A lone lysine stands among the glutamates and aspartates of the site that this antibody Fv faces on its target, a bacterial DUF488 domain-containing protein. All structures and binding effects described here are computed, and none has been measured in an experiment.

Target sequence: MARFRTKNLRRALTADYYTWKLTITTEMVNIGIKRIYDAPEERDGYRILVDRIWPRGVSKEDAELDEWAKEIAPSDKLRKWFDHDPDKFMEFDKRYRLELQEKEEKLNELREKAKENMLTLLYGAKDTEHNQAIVLKKILEN

Starting Fv: VH: QVQLVQSGAEVKKPGASVKVSCKAFGYTDTNHKVHWVRQAPGQGLEWVGWINPANGSTNYAQKFQGRVTMTRDTSISTAYMELSRLRSDDTAVYYCARRDQYDKGKMIWGQGTMVTVSS VL: DIQMTQSPSSVSASVGDRVTIACRASESIDSPLNWYQQRPGKAPQLLIYAASRLGSGVPSRFSGSGSGTDFTLTINSLQPEDFATYYCQQTDDFVRTFGGGTKLEIK

Predicted starting complex, target first:
Amino acid sequence: MARFRTKNLRRALTADYYTWKLTITTEMVNIGIKRIYDAPEERDGYRILVDRIWPRGVSKEDAELDEWAKEIAPSDKLRKWFDHDPDKFMEFDKRYRLELQEKEEKLNELREKAKENMLTLLYGAKDTEHNQAIVLKKILEN
Amino acid sequence: QVQLVQSGAEVKKPGASVKVSCKAFGYTDTNHKVHWVRQAPGQGLEWVGWINPANGSTNYAQKFQGRVTMTRDTSISTAYMELSRLRSDDTAVYYCARRDQYDKGKMIWGQGTMVTVSS
Amino acid sequence: DIQMTQSPSSVSASVGDRVTIACRASESIDSPLNWYQQRPGKAPQLLIYAASRLGSGVPSRFSGSGSGTDFTLTINSLQPEDFATYYCQQTDDFVRTFGGGTKLEIK
């Protein structure tokens, strides 16, 4: 009697807690996108560069980075093939997602950082709508 | 004017821990890292690590990995450096420092905290 | 960690002299190098940042140059108040490192 009632109560509480935790997790992911050349701001939170090569014209000290995540930036081959061409962006999105399949542990680490504070993805490209940070934001928000 | 004021001198025995505080006075933002630098008597400068006050992220020199922990309390504009398992060669003046909010050519230093580790 | 090697460890010079202090990185860095001046009993003060830019309030007789692995600090027309120890620091890596220091003594 007591053991049976205790077991049912624990099951109900666990299910409610799990549902609540999943809801909070998906609603609390905060990801921004910013060019590295724009001034650092307090609201940027955790500042992470997702370029493989250091962008010209900004010092590492002035960038105020928390992390330079070269390992999740597009490969050199993919970057050179894309060559900032907007017409290639749909295919770039597909190929970059394939490269990131081997990086799920790192992506989960970043998702955890983004739950409590803003995570700002920094990039150097001039095109603010067709770059790796746009793709990566979608992946992390998923 | 922004100032960094550190906690007072400490005398510790080998194996103990020490926690040094660094409080900012004046208007400050949290988007500049707080660095910790030490200097043993008669020796050069040695970088210990930094903490980002905005999010608590840290980076430590390899020499201090596993012994140093940097934390902050943004509600009182204070950064902390804790060094554990102290030994006599940890005797040094410990400084905190950060860049000025507006002037890239200016670093703001605390007055230093002497930590003496002796039997 | 990137090692920074300063030379000489000490130098003695006269007022009005030109003094050059060298700093070498163990691997190439992209010019984020600082120089600090430390007078006895005082905290260090930023002298040069980004290899060549003067710190706030720093006299123009100080200059920095270099890139890659080799950097220099130059003091033109040495003054009595320049008696101090000078340190380079690389800021290219998240883990910063200082050079061993150069003590400047004025004859």

Antibody residues carry the prefix H: for the heavy chain or L: for the light chain, and target residues have no prefix. Numbering is sequential along each chain. Each candidate is made from the current lead, initially the starting Fv, and is compared with it.

What does L:P32E do in CDR-L1?

Result: Predicted affinity rises sharply, and this candidate becomes the current lead. L:Pro32 has no lasting contact with the target, whereas L:Glu32 rests against Ser59 and Lys60 and hydrogen-bonds to the Lys60 backbone. A longer, acidic side chain plausibly suits the surroundings of this lysine, although no salt bridge appears. The gain comes even though Glu61 loses its salt bridge with H:Arg99 and its hydrogen bond with L:Thr91.

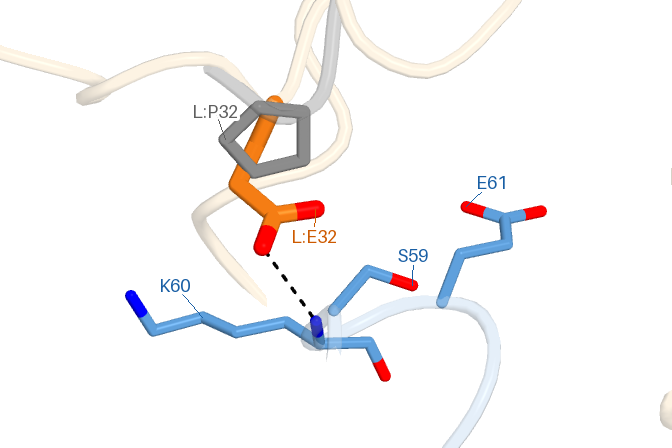
L:P32E is shown with Ser59, Lys60 and Glu61, with the old side chain in gray, the new one in orange and target residues in blue. Here and below, any dashes link polar atoms that lie close in one sampled model; the text goes by what most predictions agree on, which may be fewer bonds.

How does H:K33Y, in CDR-H1, affect the complex?

Result: The edit is predicted to destabilize it severely and is dropped. H:Lys33 forms a salt bridge with Glu64 and a hydrogen bond to the Leu65 backbone. The tyrosine candidate cannot be placed reliably, so its contacts are unknown, but removing a positive charge from this acidic stretch is a likely cost.

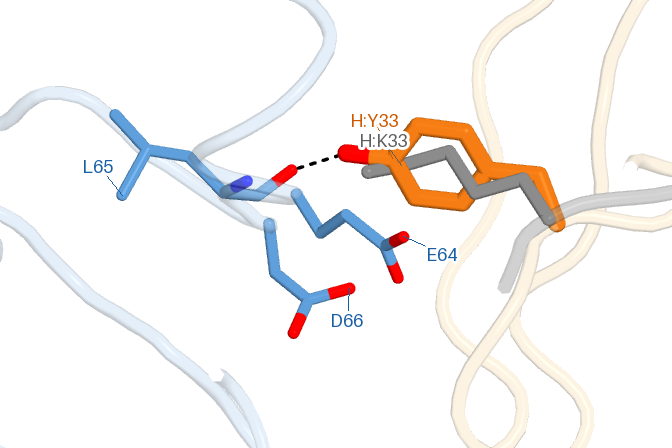
H:K33Y is shown with Glu64, Leu65 and Asp66.

What follows when L:F94Y adds a hydroxyl in CDR-L3?

Result: Predicted affinity falls steeply, so phenylalanine stays. L:Phe94 lies across Leu65, Asp66 and Glu67. Tyrosine gives up Asp66 and reaches Trp68, hydrogen-bonding to its backbone. These contacts do not readily explain so large a loss, though the hydroxyl may cost more to pull out of water than its new bond repays.

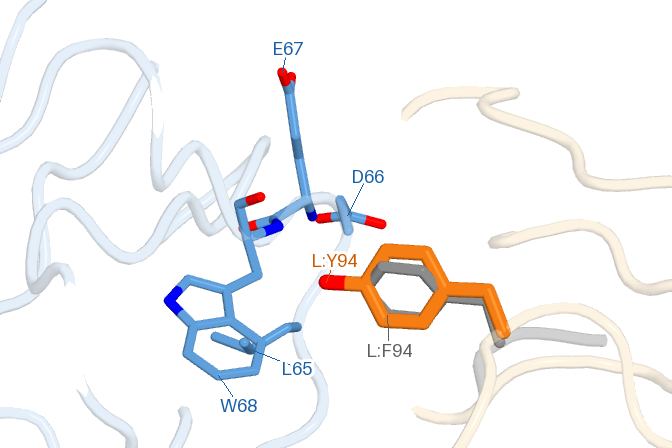
L:F94Y appears beside Leu65, Asp66, Glu67 and Trp68.

How do H:W50K and H:A54G fare together in CDR-H2?

Result: The pair is expected to enhance affinity, and both edits are carried forward. H:Trp50 only grazes Leu65 and Asp66, as H:Ala54 does Glu42, and neither replacement keeps a regular contact. Elsewhere, H:Asp29 settles against Glu42, the H:Thr30 backbone hydrogen-bonds to that residue, and H:Lys33 bonds to the Glu64 backbone. Meanwhile, H:Asn55 leaves Tyr46 and H:Ser57 loses its bond to Asp66. Added positive charge or a reseating of the loops could help, but neither edit can be credited alone.

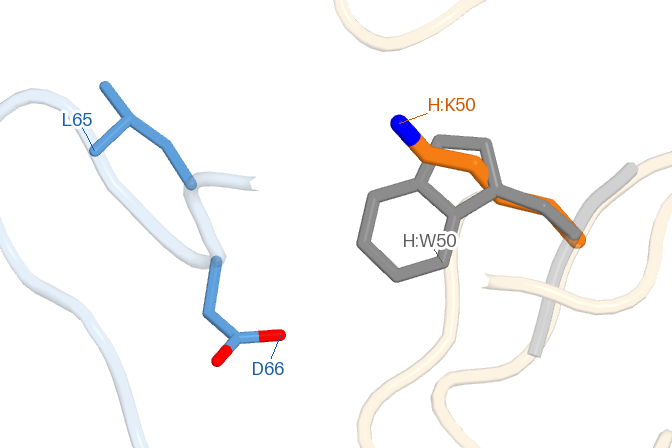
H:W50K is drawn with Leu65 and Asp66.

What happens when H:T30N in CDR-H1 is combined with L:E32L in CDR-L1?

Result: A large fall in affinity is predicted, and neither edit is kept. H:Asn30 touches and hydrogen-bonds to Glu42, which threonine reaches through its backbone. L:Leu32 still meets Lys60 but lacks glutamate's contact with Ser59 and its bond to the Lys60 backbone. L:Asp92 also loses its packing against Lys60. Poorer polar pairing around the lysine is a reasonable suspect, although the two edits are not separated here.

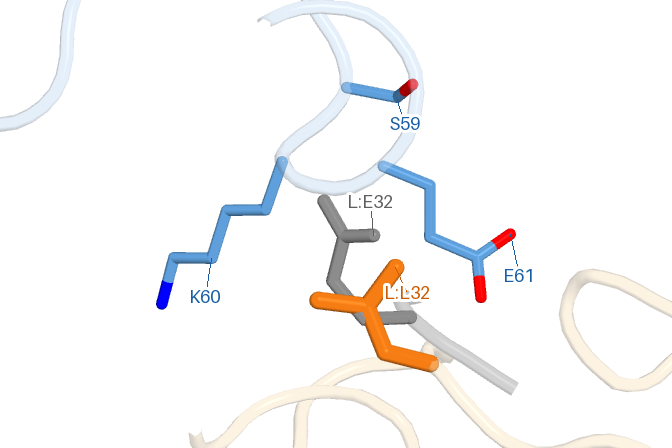
L:E32L is shown with Ser59, Lys60 and Glu61.

What is the effect of H:N52R in CDR-H2?

Result: It is expected to reduce affinity, and the current lead stands. H:Asn52 hydrogen-bonds to Asp66. Arginine makes a salt bridge there and bonds to the Gly45 backbone, but it also comes close to Arg47. Repulsion between the arginines may offset the new bonds, as may the loss of CDR-H1 contacts with Pro40, Glu42 and the Glu64 backbone. Even an acidic site can have positive charge at its edge.

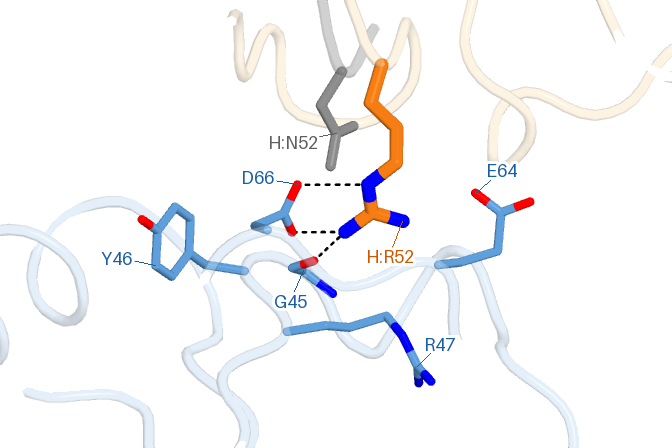
H:N52R appears with Gly45, Tyr46, Arg47, Glu64 and Asp66.

What does lengthening a CDR-H1 amide through H:N31Q do?

Result: Predicted affinity is essentially unchanged, and the edit is not adopted. H:Asn31 sits against Pro40 and Glu41 and hydrogen-bonds to the Pro40 backbone. Glutamine loses that bond while extending its contact to Glu42, apparently an even trade.

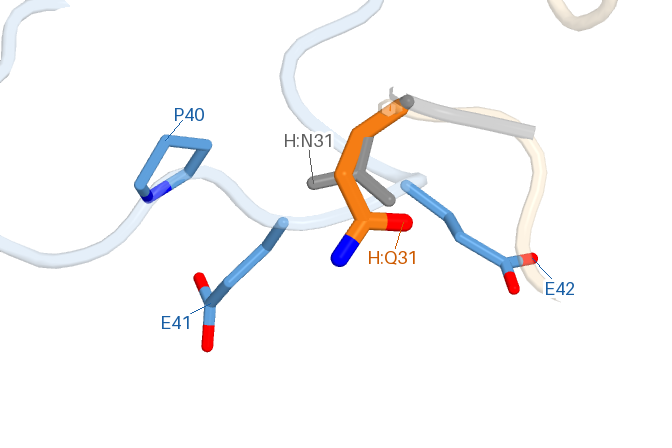
H:N31Q is drawn with Pro40, Glu41 and Glu42.

How does the neighbouring edit H:H32Y fare?

Result: The complex is predicted to be about as stable as before, so histidine remains. Either ring leans on Glu64. Nearby contacts reshuffle: for example, H:Tyr27 gains a hydrogen bond to Glu42 as H:Asp29 loses touch with it, and H:Asn31 shifts its bond from the backbone of Pro40 to that of Glu41. Gains and losses seem to cancel.

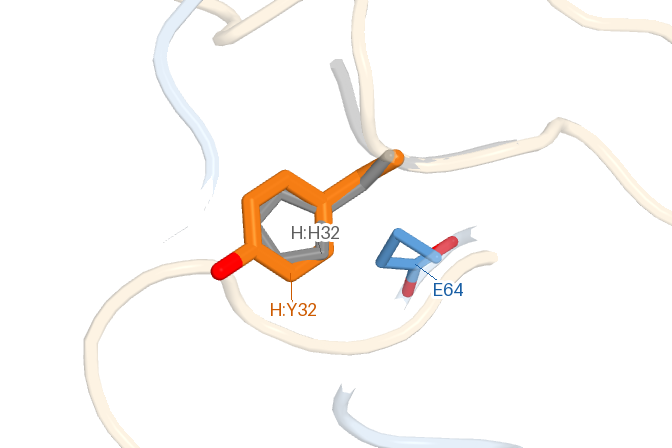
H:H32Y is shown beside Glu64.

What happens when H:K33P puts a proline into CDR-H1?

Result: Predicted affinity falls sharply, and lysine is retained. In the current lead, H:Lys33 forms salt bridges with Glu64 and Asp66 and hydrogen-bonds to the backbones of Glu64 and Leu65. Proline makes no persistent contact and may also distort the loop. Since tyrosine fares badly here too, the missing ammonium group is the simplest shared explanation.

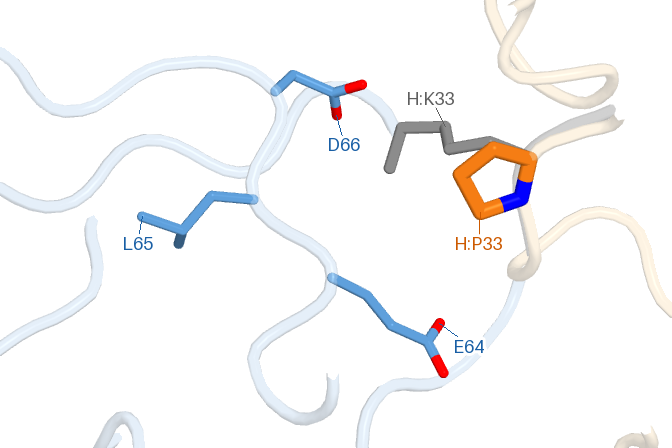
H:K33P appears with Glu64, Leu65 and Asp66.

What comes of pairing L:D30L in CDR-L1 with L:F94H in CDR-L3?

Result: Together they are predicted to destabilize the complex greatly, and both are discarded. L:Asp30 only brushes Lys60, while L:Phe94 covers Leu65 through Glu67. Neither new side chain can be positioned with confidence. The outcome of L:F94Y suggests that a more polar ring is unwelcome, but losing an acid near Lys60 could also contribute.

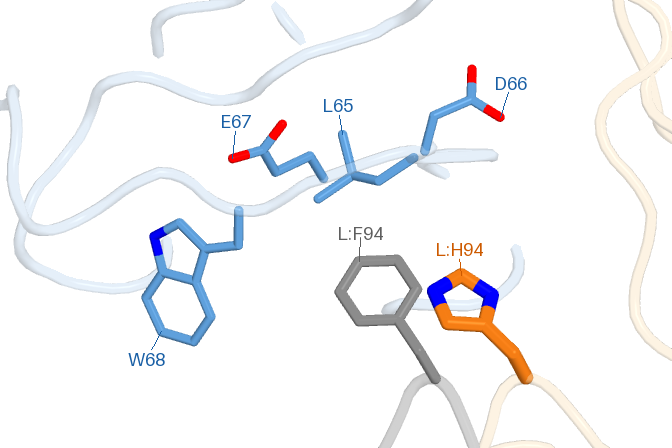
L:F94H is drawn with Leu65, Asp66, Glu67 and Trp68.

How does the interface respond to H:N55V in CDR-H2?

Result: Predicted affinity rises, making this candidate the current lead. Asparagine's hydrogen bond to Asp66 gives way to valine's packing against Gly45, Tyr46 and Asn117. A small nonpolar side chain probably suits the aromatic ring and adjoining backbone. Asp66 regains H:Ser57 as a partner and L:Phe94 reaches Trp68, although H:Lys33 loses its bond to the Leu65 backbone.

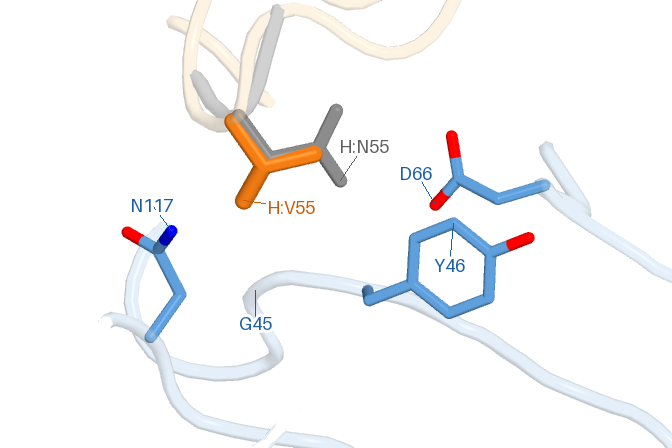
H:N55V is shown with Gly45, Tyr46, Asp66 and Asn117.

What does H:T30H do in CDR-H1?

Result: Little change in affinity is expected, and threonine stays. H:Thr30 bonds to Glu42 through its backbone, while histidine both hydrogen-bonds to Glu42 and lies against it. H:Lys33 also recovers its bond to the Leu65 backbone. The added contacts do not explain why no benefit follows.

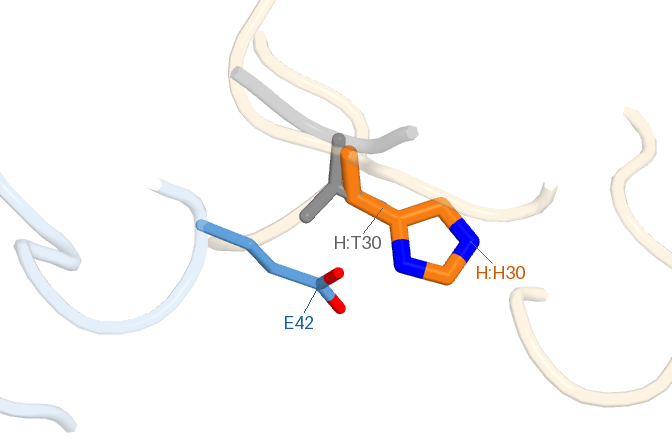
H:T30H appears beside Glu42.

What follows from exchanging one positive residue for another with H:R99K in CDR-H3?

Result: Predicted affinity holds roughly steady, and the current lead keeps arginine. Lysine preserves the salt bridge with Asp62 and the packing against Glu61, but lacks arginine's hydrogen bond to the Glu61 backbone. This suggests that charge and reach matter more here than that bond.

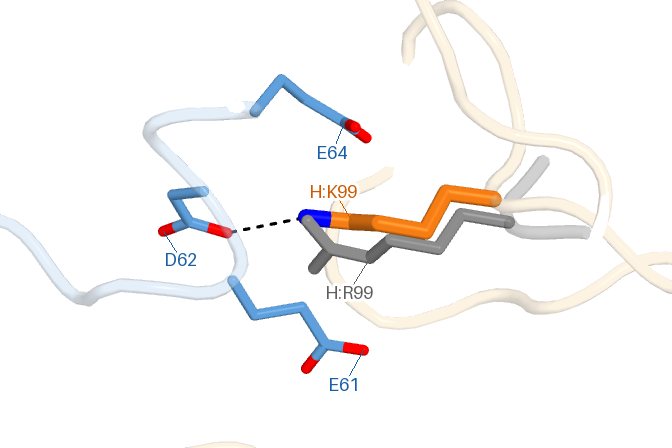
H:R99K is drawn with Glu61, Asp62 and Glu64.

How does H:N31V fare in CDR-H1?

Result: The edit is predicted to stabilize the complex and joins the current lead. Valine forgoes asparagine's bond to the Pro40 backbone and nestles against Pro40, Glu41 and Glu42. Glutamine reaches the same residues in an earlier lead without a gain, so the advantage may lie in valine's compact, nonpolar shape, which could fit the proline ring and glutamate carbons better.

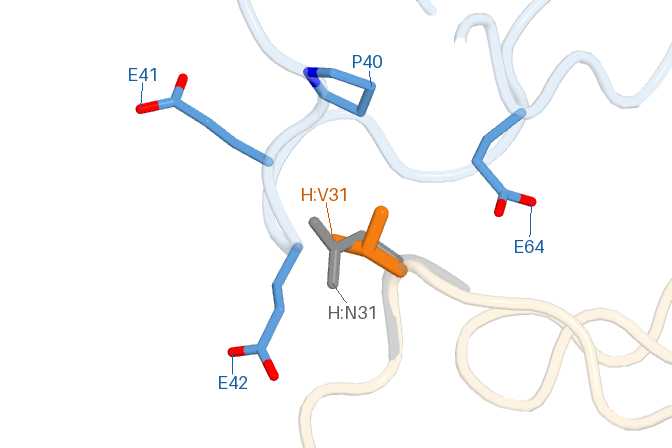
H:N31V is shown with Pro40, Glu41, Glu42 and Glu64.

What is the effect of H:S57N in CDR-H2?

Result: Predicted affinity scarcely moves, so serine is kept. Both side chains touch Tyr46 and hydrogen-bond to Asp66. Asparagine also presses against Asp66, but the two small polar residues appear to do much the same job.

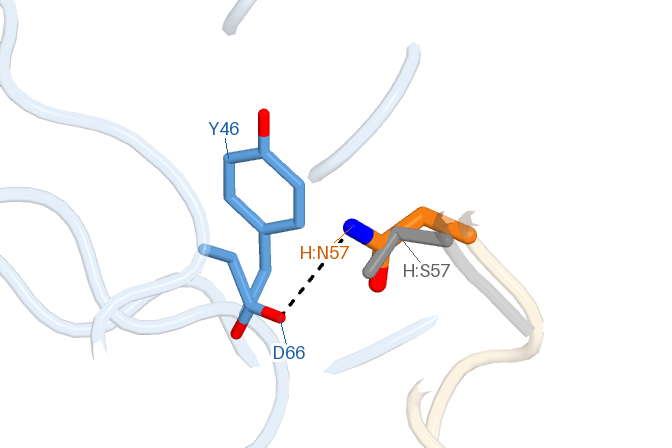
H:S57N appears with Tyr46 and Asp66.

What happens when H:H32R adds a positive charge to CDR-H1?

Result: Expected affinity stays about level, and the edit is set aside. Histidine rests on Glu64, whereas arginine only skims Pro40 and Glu64 and forms no salt bridge. New contacts from H:Val31 to Glu64 and from H:Arg99 to the Glu61 backbone may compensate.

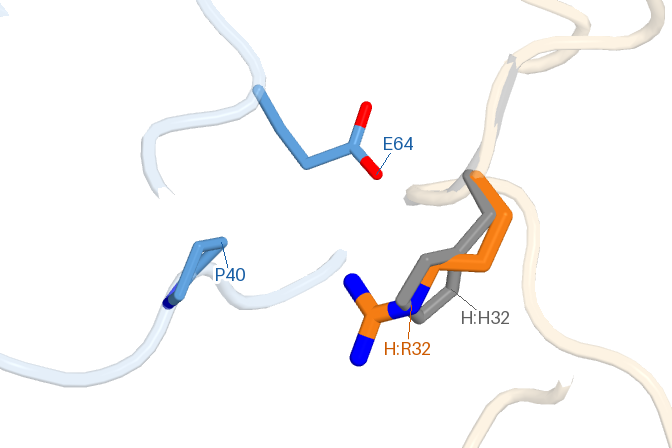
H:H32R is drawn with Pro40 and Glu64.

The best design overall carries L:P32E, H:W50K, H:A54G, H:N55V and H:N31V. Its predicted affinity is far above that of the starting Fv, and its interface is modelled with confidence.

Final Fv: VH: QVQLVQSGAEVKKPGASVKVSCKAFGYTDTVHKVHWVRQAPGQGLEWVGKINPGVGSTNYAQKFQGRVTMTRDTSISTAYMELSRLRSDDTAVYYCARRDQYDKGKMIWGQGTMVTVSS VL: DIQMTQSPSSVSASVGDRVTIACRASESIDSELNWYQQRPGKAPQLLIYAASRLGSGVPSRFSGSGSGTDFTLTINSLQPEDFATYYCQQTDDFVRTFGGGTKLEIK

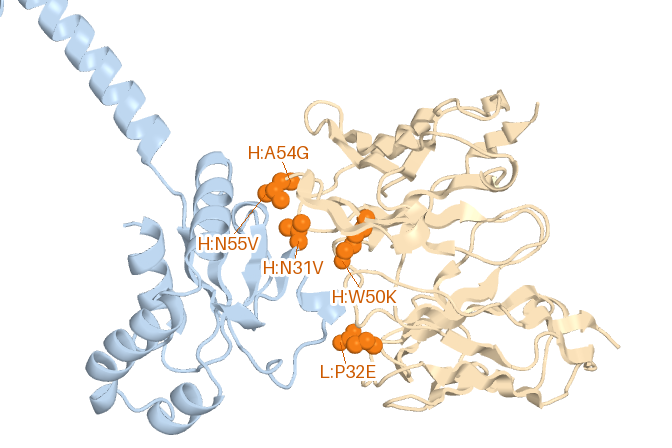
The whole final complex is shown with the target in pale blue, the binder in pale orange and the side chains that differ from the start as orange spheres.

Against this target, the predictions favor positive side chains placed directly against the acids: H:Lys33 at Glu64 and Asp66, and H:Arg99 with H:Lys104 at Asp62, with lysine an acceptable substitute for H:Arg99. Around Lys60 they favor acidic partners, L:Glu32 for its backbone and L:Asp92 for its charge. Nonpolar packing completes the interface, with H:Val31 against Pro40 through Glu42, H:Val55 beside Tyr46, and L:Phe94 along Leu65 through Trp68. Small polar residues such as H:Asn52 and H:Ser57 suit Asp66, and H:Lys50 with H:Gly54 is supported only as a pair.

H:Thr30, H:His32 and H:Ser57 tolerate the single edits tried, without predicted gain. The predictions argue against removing the charge of H:Lys33, making the ring of L:Phe94 more polar, or replacing H:Asn52 with an arginine that approaches Arg47. More tentatively, since the evidence comes from paired edits, they also disfavor exchanging the light-chain acids near Lys60 for leucine.